# A Minibinder for a Bacterial Sortase, Residue by Residue

The target was a bacterial sortase, possibly one domain of it, and the binder was an 83-residue minibinder. Every structure and every binding effect described here was computed; nothing was measured.

Target sequence: MIVYHGSYCLVDNPHISFSRDALDFGKGFYVTGIEEQAVNWTSKFKRRGKKGYLNIYMLLLEDIKENYKVKEFLSYDIEWLDFILECREGSNIYLNYDMIIGGIADDRVYNTIELYKDDLIGKDEALKRLQYYKPNHQICIINQEIIDKYLKYKEYREV

Starting binder sequence: MKFTKEELEEILDKFFELVDENPGISQSALLEKLSGYFSEDELEFLIFFMSYAGPASFSDSGDPKSFDEEFDKIIEEYVKKNQ

The predicted pose of the binder on its target:
């Protein structure tokens, strides 16, 4: 499948060591299948005349699913919500997998996530609010071997 | 930790000047250049910045309306962690 990564530079040889802990699915290299999402992300680098780059890859997803532990969240459900909150707190639970696929905790769902985290709304109310939104898309590649063997750099575009 | 907020902003300005001087630079080539332009303490901050600005999921409060706000958030987080 075609996947995208927005940056201030070309990322033709990604490495998980340049990521950080406490992200939605933990430390890894993040890509999306949604071009607009990656393009919007690059707009954050255009300050002071900086350029944004859309890096474009082929991800051999079916081969990865055959040979690696892949976790896929199909919706903004309680399993997804609890997982991202644990990862954002620095938990290592993401290390049980080689790759994780799911929705982004973006500005559409941010307030609901914070209210639930702070015990200001219950699980049922959080899920009720979250079901309103169709998930966007992110893939966290945790295992560097997947990047090296199954993520193929194709091209870039200045955006 | 040795930098004020203003000094961290200056470090970011210099970083992006280097990027502008090298349009289409790869991440690996950029990393190689950084040690020639920045001290070890400046590099610590830039590596922190790159780890926050790089992931596609960097949008938990990421309204794309203001780039200054995003960079300010990254700087504030660095100052908080490094006192």
């Amino acid at each position: 499948m075609i996947v995208y990564h927005g940056s201030y530079c070309l990322v033709d040889n990604p490495h998980i060591s340049f990521s950080r802990d406490a992200l939605d699915f933990g430390k890894g290299f993040y890509v999306t299948g949604i071009e607009e999402q990656a393009v919007n992300w690059t707009s954050k680098f255009k300050r002071r005349g900086k350029k944004g780059y859309l890096n474009i890859y082929m991800l051999l997803l079916e081969d990865i699913k055959e040979n690696y532990k892949v976790k896929e969240f199909l919706s903004y459900d309680i399993e997804w919500l609890d997982f991202i909150l644990e990862c954002r707190e620095g938990s290592n639970i993401y290390l049980n997998y080689d790759m994780i696929i799911g929705g982004i905790a973006d500005d559409r769902v941010y307030n609901t996530i914070e209210l639930y985290k702070d015990d200001l709304i219950g699980k049922d109310e959080a899920l009720k609010r979250l079901q309103y939104y169709k998930p966007n898309h992110q893939i966290c590649i945790i295992n560097q071997e997947i990047i090296d063997k199954y993520l193929k750099y194709k091209e870039y575009r200045e955006v | 930790m040795k930098f004020t907020k203003e000094e961290l902003e200056e470090i970011l300005d210099k970083f992006f000047e280097l990027v502008d001087e090298n349009p289409g630079i790869s991440q690996s080539a950029l990393l190689e250049k950084l040690s020639g332009y920045f001290s070890e303490d400046e590099l610590e901050f830039l590596i922190f910045f790159m780890s926050y600005a790089g992931p596609a999921s960097f949008s938990d409060s990421g309204d794309p309306k203001s780039f200054d706000e995003e960079f300010d958030k990254i700087i504030e987080e660095y100052v908080k962690k490094n006192q």

The target site combined an aromatic surface with a strongly basic one. Tyr8, Phe18, Tyr30, Trp41 and Phe45 offered flat faces for packing, while Arg20, Lys44, Arg47, Arg48, Lys50 and Lys51 supplied positive charge. In the starting model, binder helix 1 set Phe15 and Phe16 against target Tyr8, with Asp13 and Asp20 paired to Arg48 and Lys50. The loop before helix 2 lay along the target backbone at Leu10 and Tyr53. Helix 3 covered Tyr30 and Trp41, and helix 4 faced the lysines and arginines.

Each round changed one or two binder residues in the parent sequence, meaning the best design so far.

## 1. p.Leu30Asn with p.Glu70Lys

Leu30, in binder helix 2, packed on target Tyr8. Glu70, in helix 4, packed on target Lys44 and formed a salt bridge with it. The first change made a greasy side chain polar; the second reversed a charge.

The paired p.Leu30Asn and p.Glu70Lys substitution was predicted to reduce affinity for the target, so the parent sequence stayed as it was. The model did not place either new side chain reliably. Lysine at position 70 would probably have repelled Lys44, but the round could not separate that effect from the change at position 30.

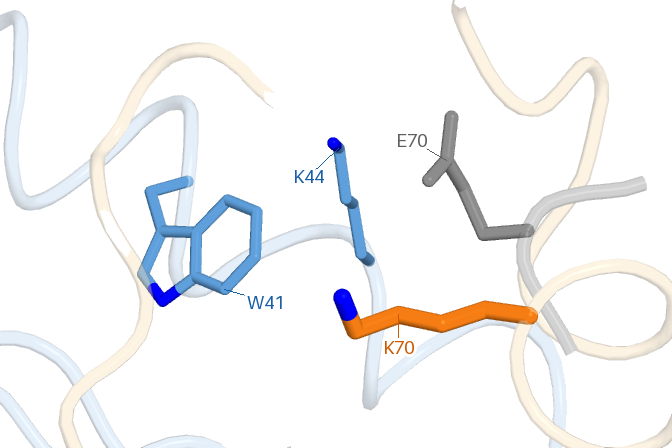
Close-up of p.Glu70Lys with target residues Trp41 and Lys44; the old side chain is gray, the new one orange and the target's residues blue. In every panel, a dashed line is a polar contact in that particular model; only those that persist from model to model count as bonds in the text.

## 2. p.Leu31Thr with p.Gly62Asn

Leu31, in helix 2, packed on target Phe18. Gly62, in the loop before helix 4, had no steady contact with the target.

In silico, the double variant's affinity was on par with the running best, and the parent sequence was kept. Thr31 still packed on Phe18, Asn62 came only marginally near target Asn40, and binder Glu70 now packed on Trp41. The smaller threonine probably sufficed because it kept the contact with Phe18.

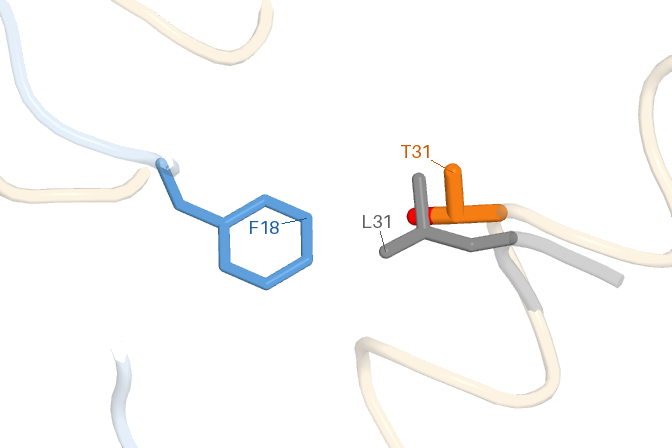
Close-up of p.Leu31Thr beside target Phe18.

## 3. p.Phe58Trp

Phe58 sat in helix 3 and packed on target Trp41. The change replaced one aromatic side chain with a larger one.

Variant p.Phe58Trp, scored against the target: no change in predicted affinity. The parent sequence was not altered. Trp58 packed on target Leu23 instead of Trp41, so one hydrophobic contact had been exchanged for another, which may be why the prediction held level.

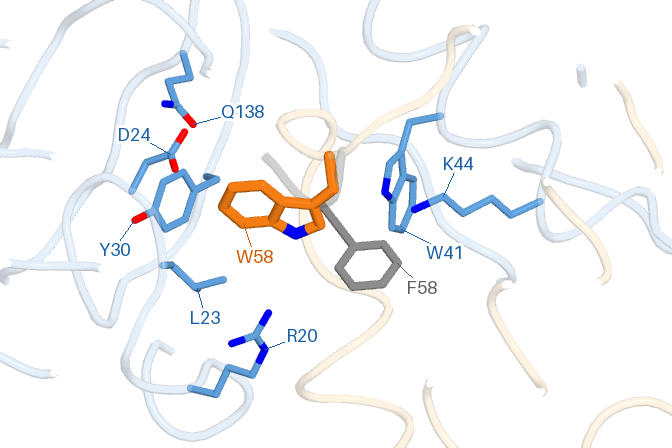
Close-up of p.Phe58Trp, with target residues including Leu23, Tyr30 and Trp41.

## 4. p.Phe16Asp with p.Ile25Trp

Phe16, in helix 1, packed on target Tyr8 and Lys50. Ile25, in the loop before helix 2, formed a backbone-to-backbone hydrogen bond with target Leu10.

The p.Phe16Asp and p.Ile25Trp substitution was predicted to reduce affinity for the target by a large margin, and the parent sequence was retained. Neither new residue had a dependable modelled position. Aspartate could not replace phenylalanine's aromatic packing on Tyr8, a likely cost, though the share owed to the much bulkier Trp25 remained unknown.

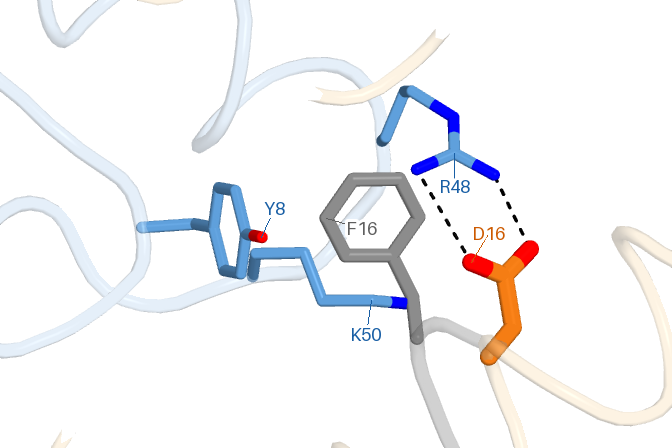
Close-up of p.Phe16Asp with target residues Tyr8, Arg48 and Lys50.

## 5. p.Pro55Asn with p.Phe67Leu

Pro55, in helix 3, packed on target Tyr30. Phe67, in helix 4, lay against target Ser43, Lys44, Lys46 and Arg47.

In silico, the double variant's affinity improved over the running best, and both changes were carried forward. The binder shifted on the target. Asn55 packed on Leu23, while Leu67 reached Trp41, Lys44, Phe45 and Arg48. Binder Val19 and Phe49 now packed on Tyr8, and Ala56 on Trp41; the Asp13 salt bridge with Arg48 was lost. Leu67's new hydrophobic neighbors plausibly helped, but the two changes were never tested apart.

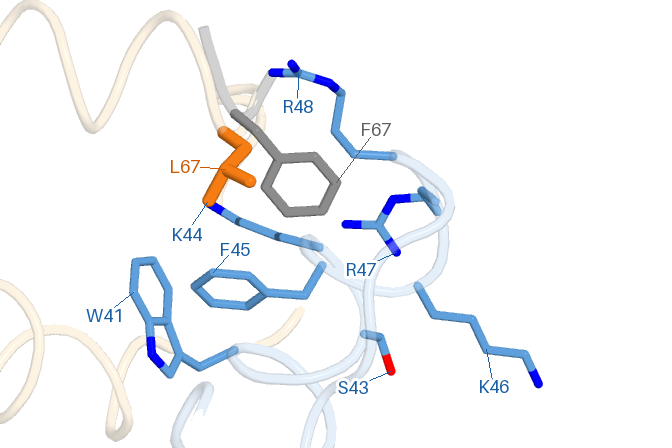
Close-up of p.Phe67Leu with target residues including Trp41, Lys44, Phe45 and Arg48.

## 6. p.Asn55Ile with p.Asp60Tyr

Asn55, introduced in the previous round, packed on target Leu23. Asp60, in the loop after helix 3, made only slight contact with target Asn40 and Asp106.

The variant carrying p.Asn55Ile and p.Asp60Tyr, scored against the target: a loss in predicted affinity. Neither change was adopted. Ile55 packed on Leu23 and Tyr30, and its backbone hydrogen-bonded to Trp41. Tyr60 was only loosely placed near Glu36 and Asn40. Elsewhere, Asp13 regained its salt bridge with Arg48, but Asp20 lost its own with Lys50, and the Lys65 backbone lost a hydrogen bond to Lys44. Those polar losses may have outweighed the added packing.

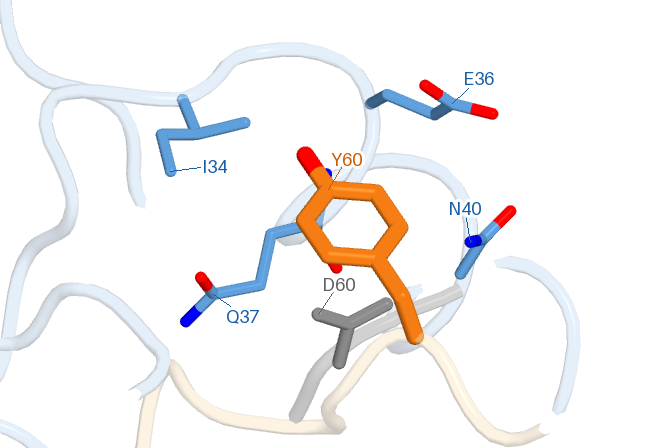
Close-up of p.Asp60Tyr, with the old binder laid onto the new pose, near target residues Glu36, Gln37 and Asn40.

## 7. p.Ser57Pro

Ser57, in helix 3, packed on target Trp41. Proline put a rigid, nonpolar residue in its place.

The p.Ser57Pro substitution was predicted to reduce affinity for the target, and the parent sequence kept its serine. Pro57 had only faint contact with Trp41 and Lys44. The binder also shifted: Phe58 moved onto target Gln37, Phe49 left Tyr8, and the Lys65 backbone lost its hydrogen bond to Lys44. Weaker packing on the aromatic residues was a likely cause.

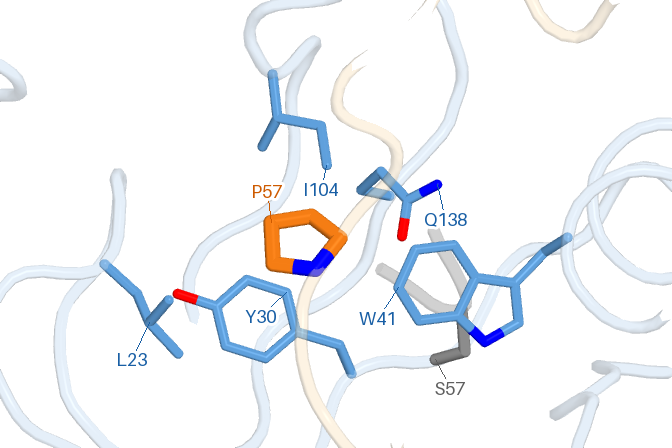
Close-up of p.Ser57Pro, with the old binder laid onto the new pose, near target residues Leu23, Tyr30 and Trp41.

## 8. p.Phe58Val with p.Asp68Tyr

In the shifted parent model, Phe58 packed on target Tyr30. Asp68, in helix 4, packed on target Arg48 and formed a salt bridge with it.

In silico, the double variant's affinity was on par with the running best, and the parent sequence stood. Val58 packed on Tyr30, Val31 and Thr32, and its backbone hydrogen-bonded to Gln37. Tyr68 still packed on Arg48 but, being uncharged, gave up the salt bridge. The contacts gained at position 58 may have offset that loss.

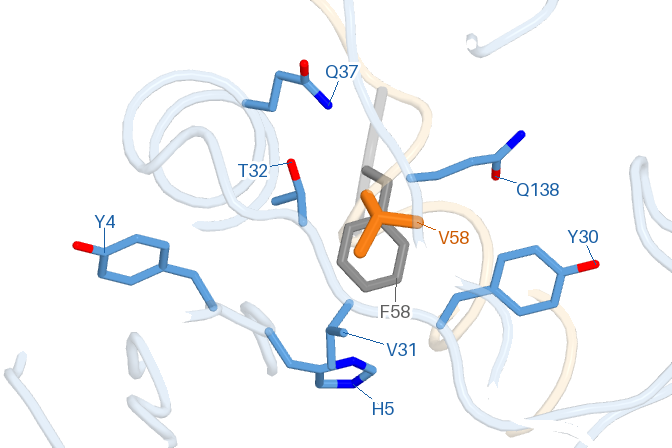
Close-up of p.Phe58Val with target residues including Tyr30, Val31, Thr32 and Gln37.

## 9. p.Gln27Arg

Gln27, in helix 2, packed on target Cys9 and Phe18 and shared a backbone-to-backbone hydrogen bond with Leu10. The change added length and a positive charge.

Variant p.Gln27Arg, scored against the target: a loss in predicted affinity. Glutamine was retained. Arg27 kept all of those contacts, so its immediate surroundings did not explain the result. The binder had shifted, however, and Phe49's packing on Tyr8 and the Lys65 backbone hydrogen bond to Lys44 were both gone, which may account for some of the loss.

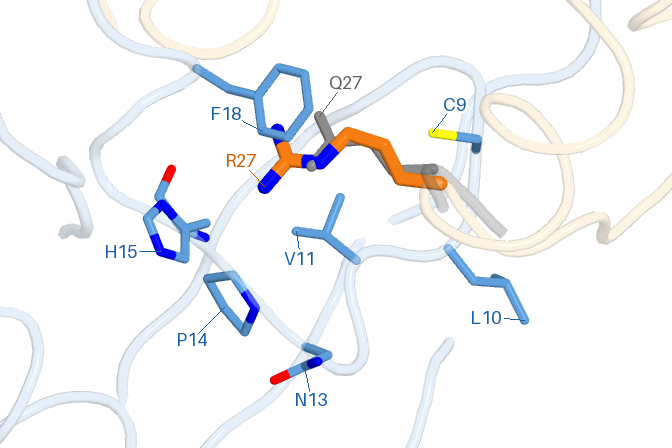
Close-up of p.Gln27Arg with target residues including Cys9, Leu10 and Phe18.

## 10. p.Phe49Ile

Phe49, in helix 3, packed on target Tyr8. Isoleucine remained hydrophobic but was smaller and not aromatic.

The p.Phe49Ile substitution was predicted to reduce affinity for the target, so phenylalanine stayed in the parent sequence. Ile49 had no steady contact with the target. Binder Ala53 moved onto Tyr8, while Phe16 lost its packing on Phe45. The smaller side chain probably gave up useful aromatic contact.

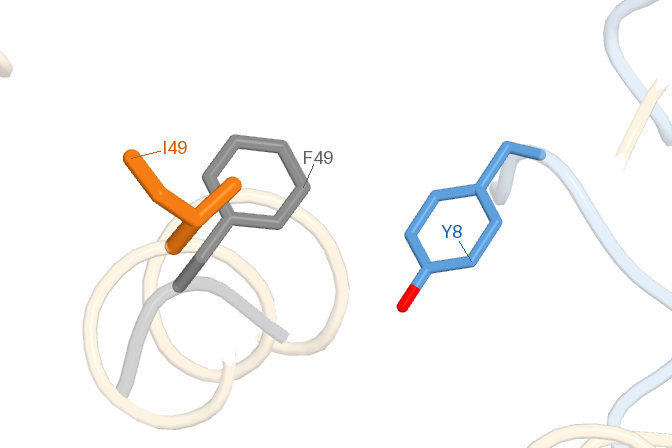
Close-up of p.Phe49Ile beside target Tyr8.

## 11. p.Ser26Asp with p.Ser51Pro

Ser26, in the loop before helix 2, lay at the margin of contact with target Leu10 and Asp12. Ser51, in helix 3, packed on target Ser19.

In silico, the double variant's affinity declined relative to the running best, and both serines were kept. Asp26 sat close to Asp12, which has the same charge. Pro51 packed on Phe18 and Ser19, and Tyr52 gained a hydrogen bond to Arg20, but the binder shifted and Phe49 left Tyr8. Repulsion between the two aspartates was a plausible contributor, although the pairing left it unproven.

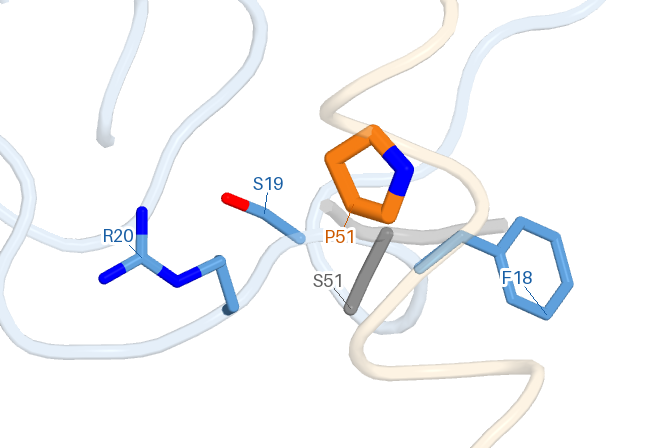
Close-up of p.Ser51Pro with target residues Phe18, Ser19 and Arg20.

## 12. p.Ser57Gln with p.Pro64Asn

Ser57, in helix 3, again started from its packing on target Trp41. Pro64, in the loop before helix 4, had no steady contact with the target.

The variant carrying p.Ser57Gln and p.Pro64Asn, scored against the target: a gain in predicted affinity. Both changes entered the parent sequence. The Gln57 side chain hydrogen-bonded to the backbone of target Gly6 and packed on Gly6 and Trp41. Asn64 still touched nothing steadily. Asn55 gained a hydrogen bond to Ser19, whereas Phe49 lost Tyr8 and Lys65 lost a salt bridge with Asp107. Glutamine's longer polar side chain probably helped, though the round did not isolate it.

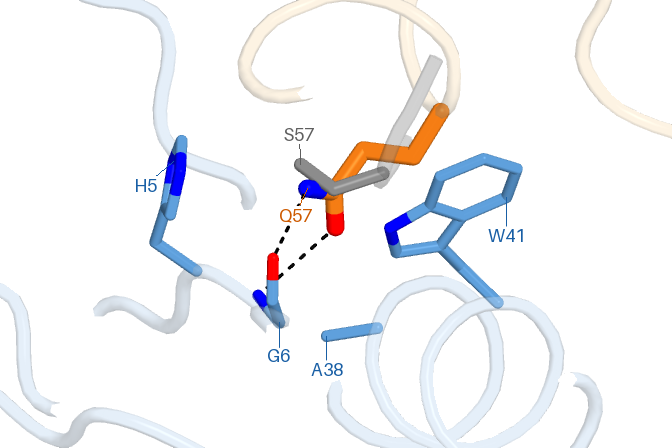
Close-up of p.Ser57Gln with target residues including Gly6 and Trp41.

## 13. p.Asp68Glu

Asp68, in helix 4, packed on and formed a salt bridge with target Arg48. Glutamate kept the negative charge on a longer side chain.

The p.Asp68Glu substitution was predicted to be neutral with respect to affinity for the target, and aspartate remained. Glu68 kept the salt bridge but not the packing, while Asp13 and Phe71 gained contacts with Arg48. The preserved charge was a likely reason for the level result.

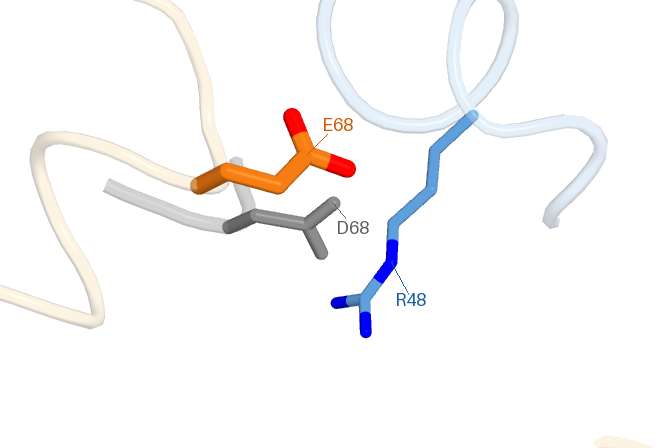
Close-up of p.Asp68Glu beside target Arg48.

## 14. p.Ser26Leu with p.Ile47Gln

Ser26 still made only slight contact with target Leu10 and Asp12. Ile47, in helix 3, had no steady contact with the target.

In silico, the double variant's affinity was on par with the running best, and the parent sequence was unchanged. Leu26 packed on Leu10 and Asp12, and the Gln47 side chain hydrogen-bonded to the backbone of Ser17. Meanwhile Asn55 lost its hydrogen bond to and packing on Ser19, and Ser51 lost Phe18. The gains and losses may have cancelled.

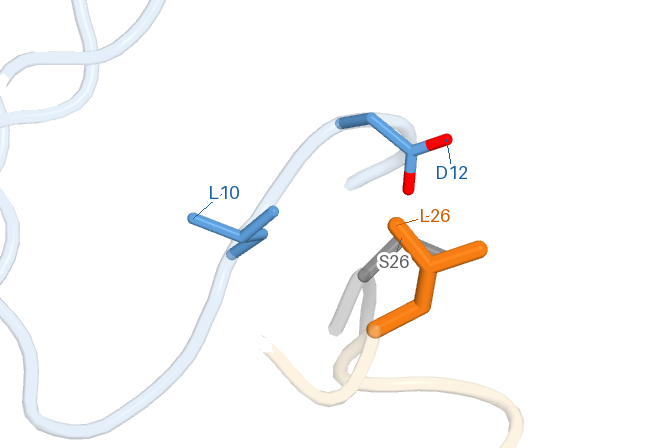
Close-up of p.Ser26Leu with target residues Leu10 and Asp12.

## 15. p.Ala53Leu

Ala53, in helix 3, only grazed target Tyr8 and Trp41. Leucine extended the hydrophobic side chain.

Variant p.Ala53Leu, scored against the target: a gain in predicted affinity. Leu53 joined the parent sequence. It packed on Tyr8, Trp41 and Phe45, while Gln27 lost its packing on Phe18 and Asn55 its packing on Ser19. The larger hydrophobic side chain probably filled space that alanine had left open among the aromatics.

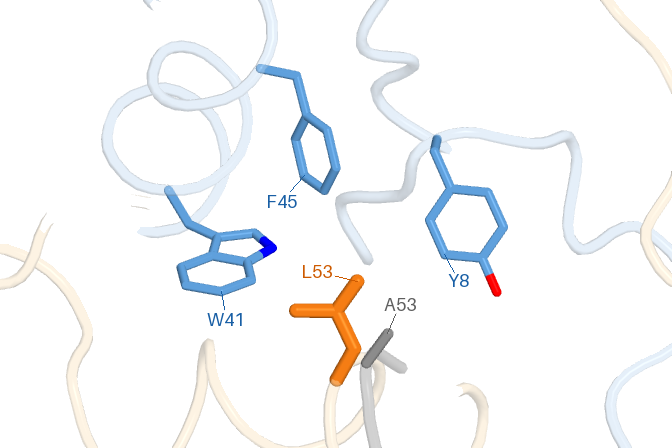
Close-up of p.Ala53Leu with target residues Tyr8, Trp41 and Phe45.

## 16. p.Ala56Gly

Ala56, in helix 3, packed on target Trp41. Glycine removed its only side-chain carbon.

The p.Ala56Gly substitution was predicted to reduce affinity for the target, and alanine was kept. Gly56 had little remaining contact with Trp41. Loss of that small hydrophobic group was the likeliest reason.

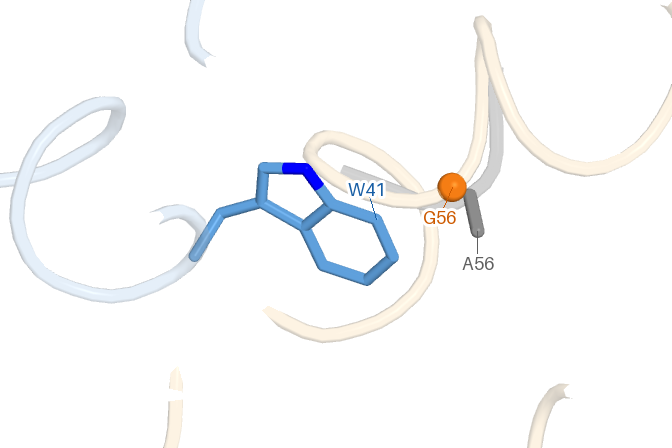
Close-up of p.Ala56Gly beside target Trp41.

## The final sequence

The best design overall was the parent sequence as it stood after p.Ala53Leu. It also carried p.Pro55Asn, p.Ser57Gln, p.Pro64Asn and p.Phe67Leu, and its predicted affinity was far better than that of the starting design.

Final binder sequence: MKFTKEELEEILDKFFELVDENPGISQSALLEKLSGYFSEDELEFLIFFMSYLGNAQFSDSGDNKSLDEEFDKIIEEYVKKNQ

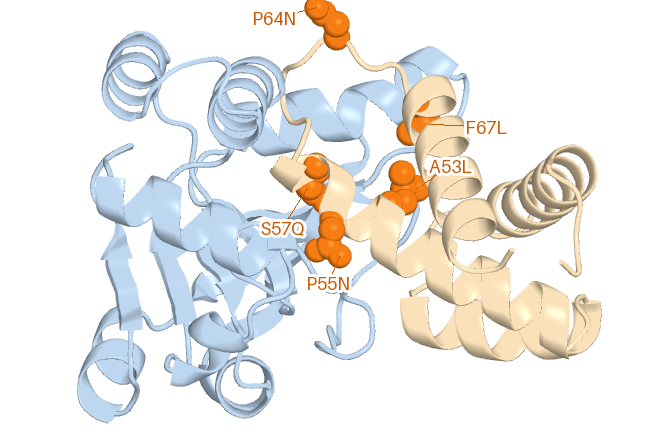
The whole final complex, with the target in pale blue, the binder in pale orange and the side chains that differ from the start shown as orange spheres.

## What this target wants from a binder

The predictions favored a helix 3 that fits closely against Tyr8, Trp41 and Phe45. Position 53 wanted a leucine-sized hydrophobic side chain, and position 56 needed at least alanine's methyl group. At position 57, glutamine looked best, though it arrived with Asn64; proline there was unfavorable. Position 49 favored phenylalanine over isoleucine, even though its contact with Tyr8 was absent from the final model. Position 58 was more forgiving: tryptophan was neutral, as was valine when paired with Tyr68.

Around this core, Asp20, Asp60 and Asp68 met Lys50, Lys44 and Arg48 in the final model. Glutamate served equally well at position 68. Leucine at 67 and asparagine at 55 came as a favorable pair, so their separate worth is unsettled. Gln27 was better left alone.

The predictions advised against giving up Phe16 and Ile25 together, or Leu30 and Glu70 together, though the residue responsible in each pair is unknown. They also gave reason for caution about negative charge at position 26, near Asp12, and positive charge at position 70, near Lys44. In short, the modelled site favored well-sized hydrophobic side chains against its aromatics, acidic ones toward its lysines and arginines, and a polar side chain able to reach the backbone of Gly6.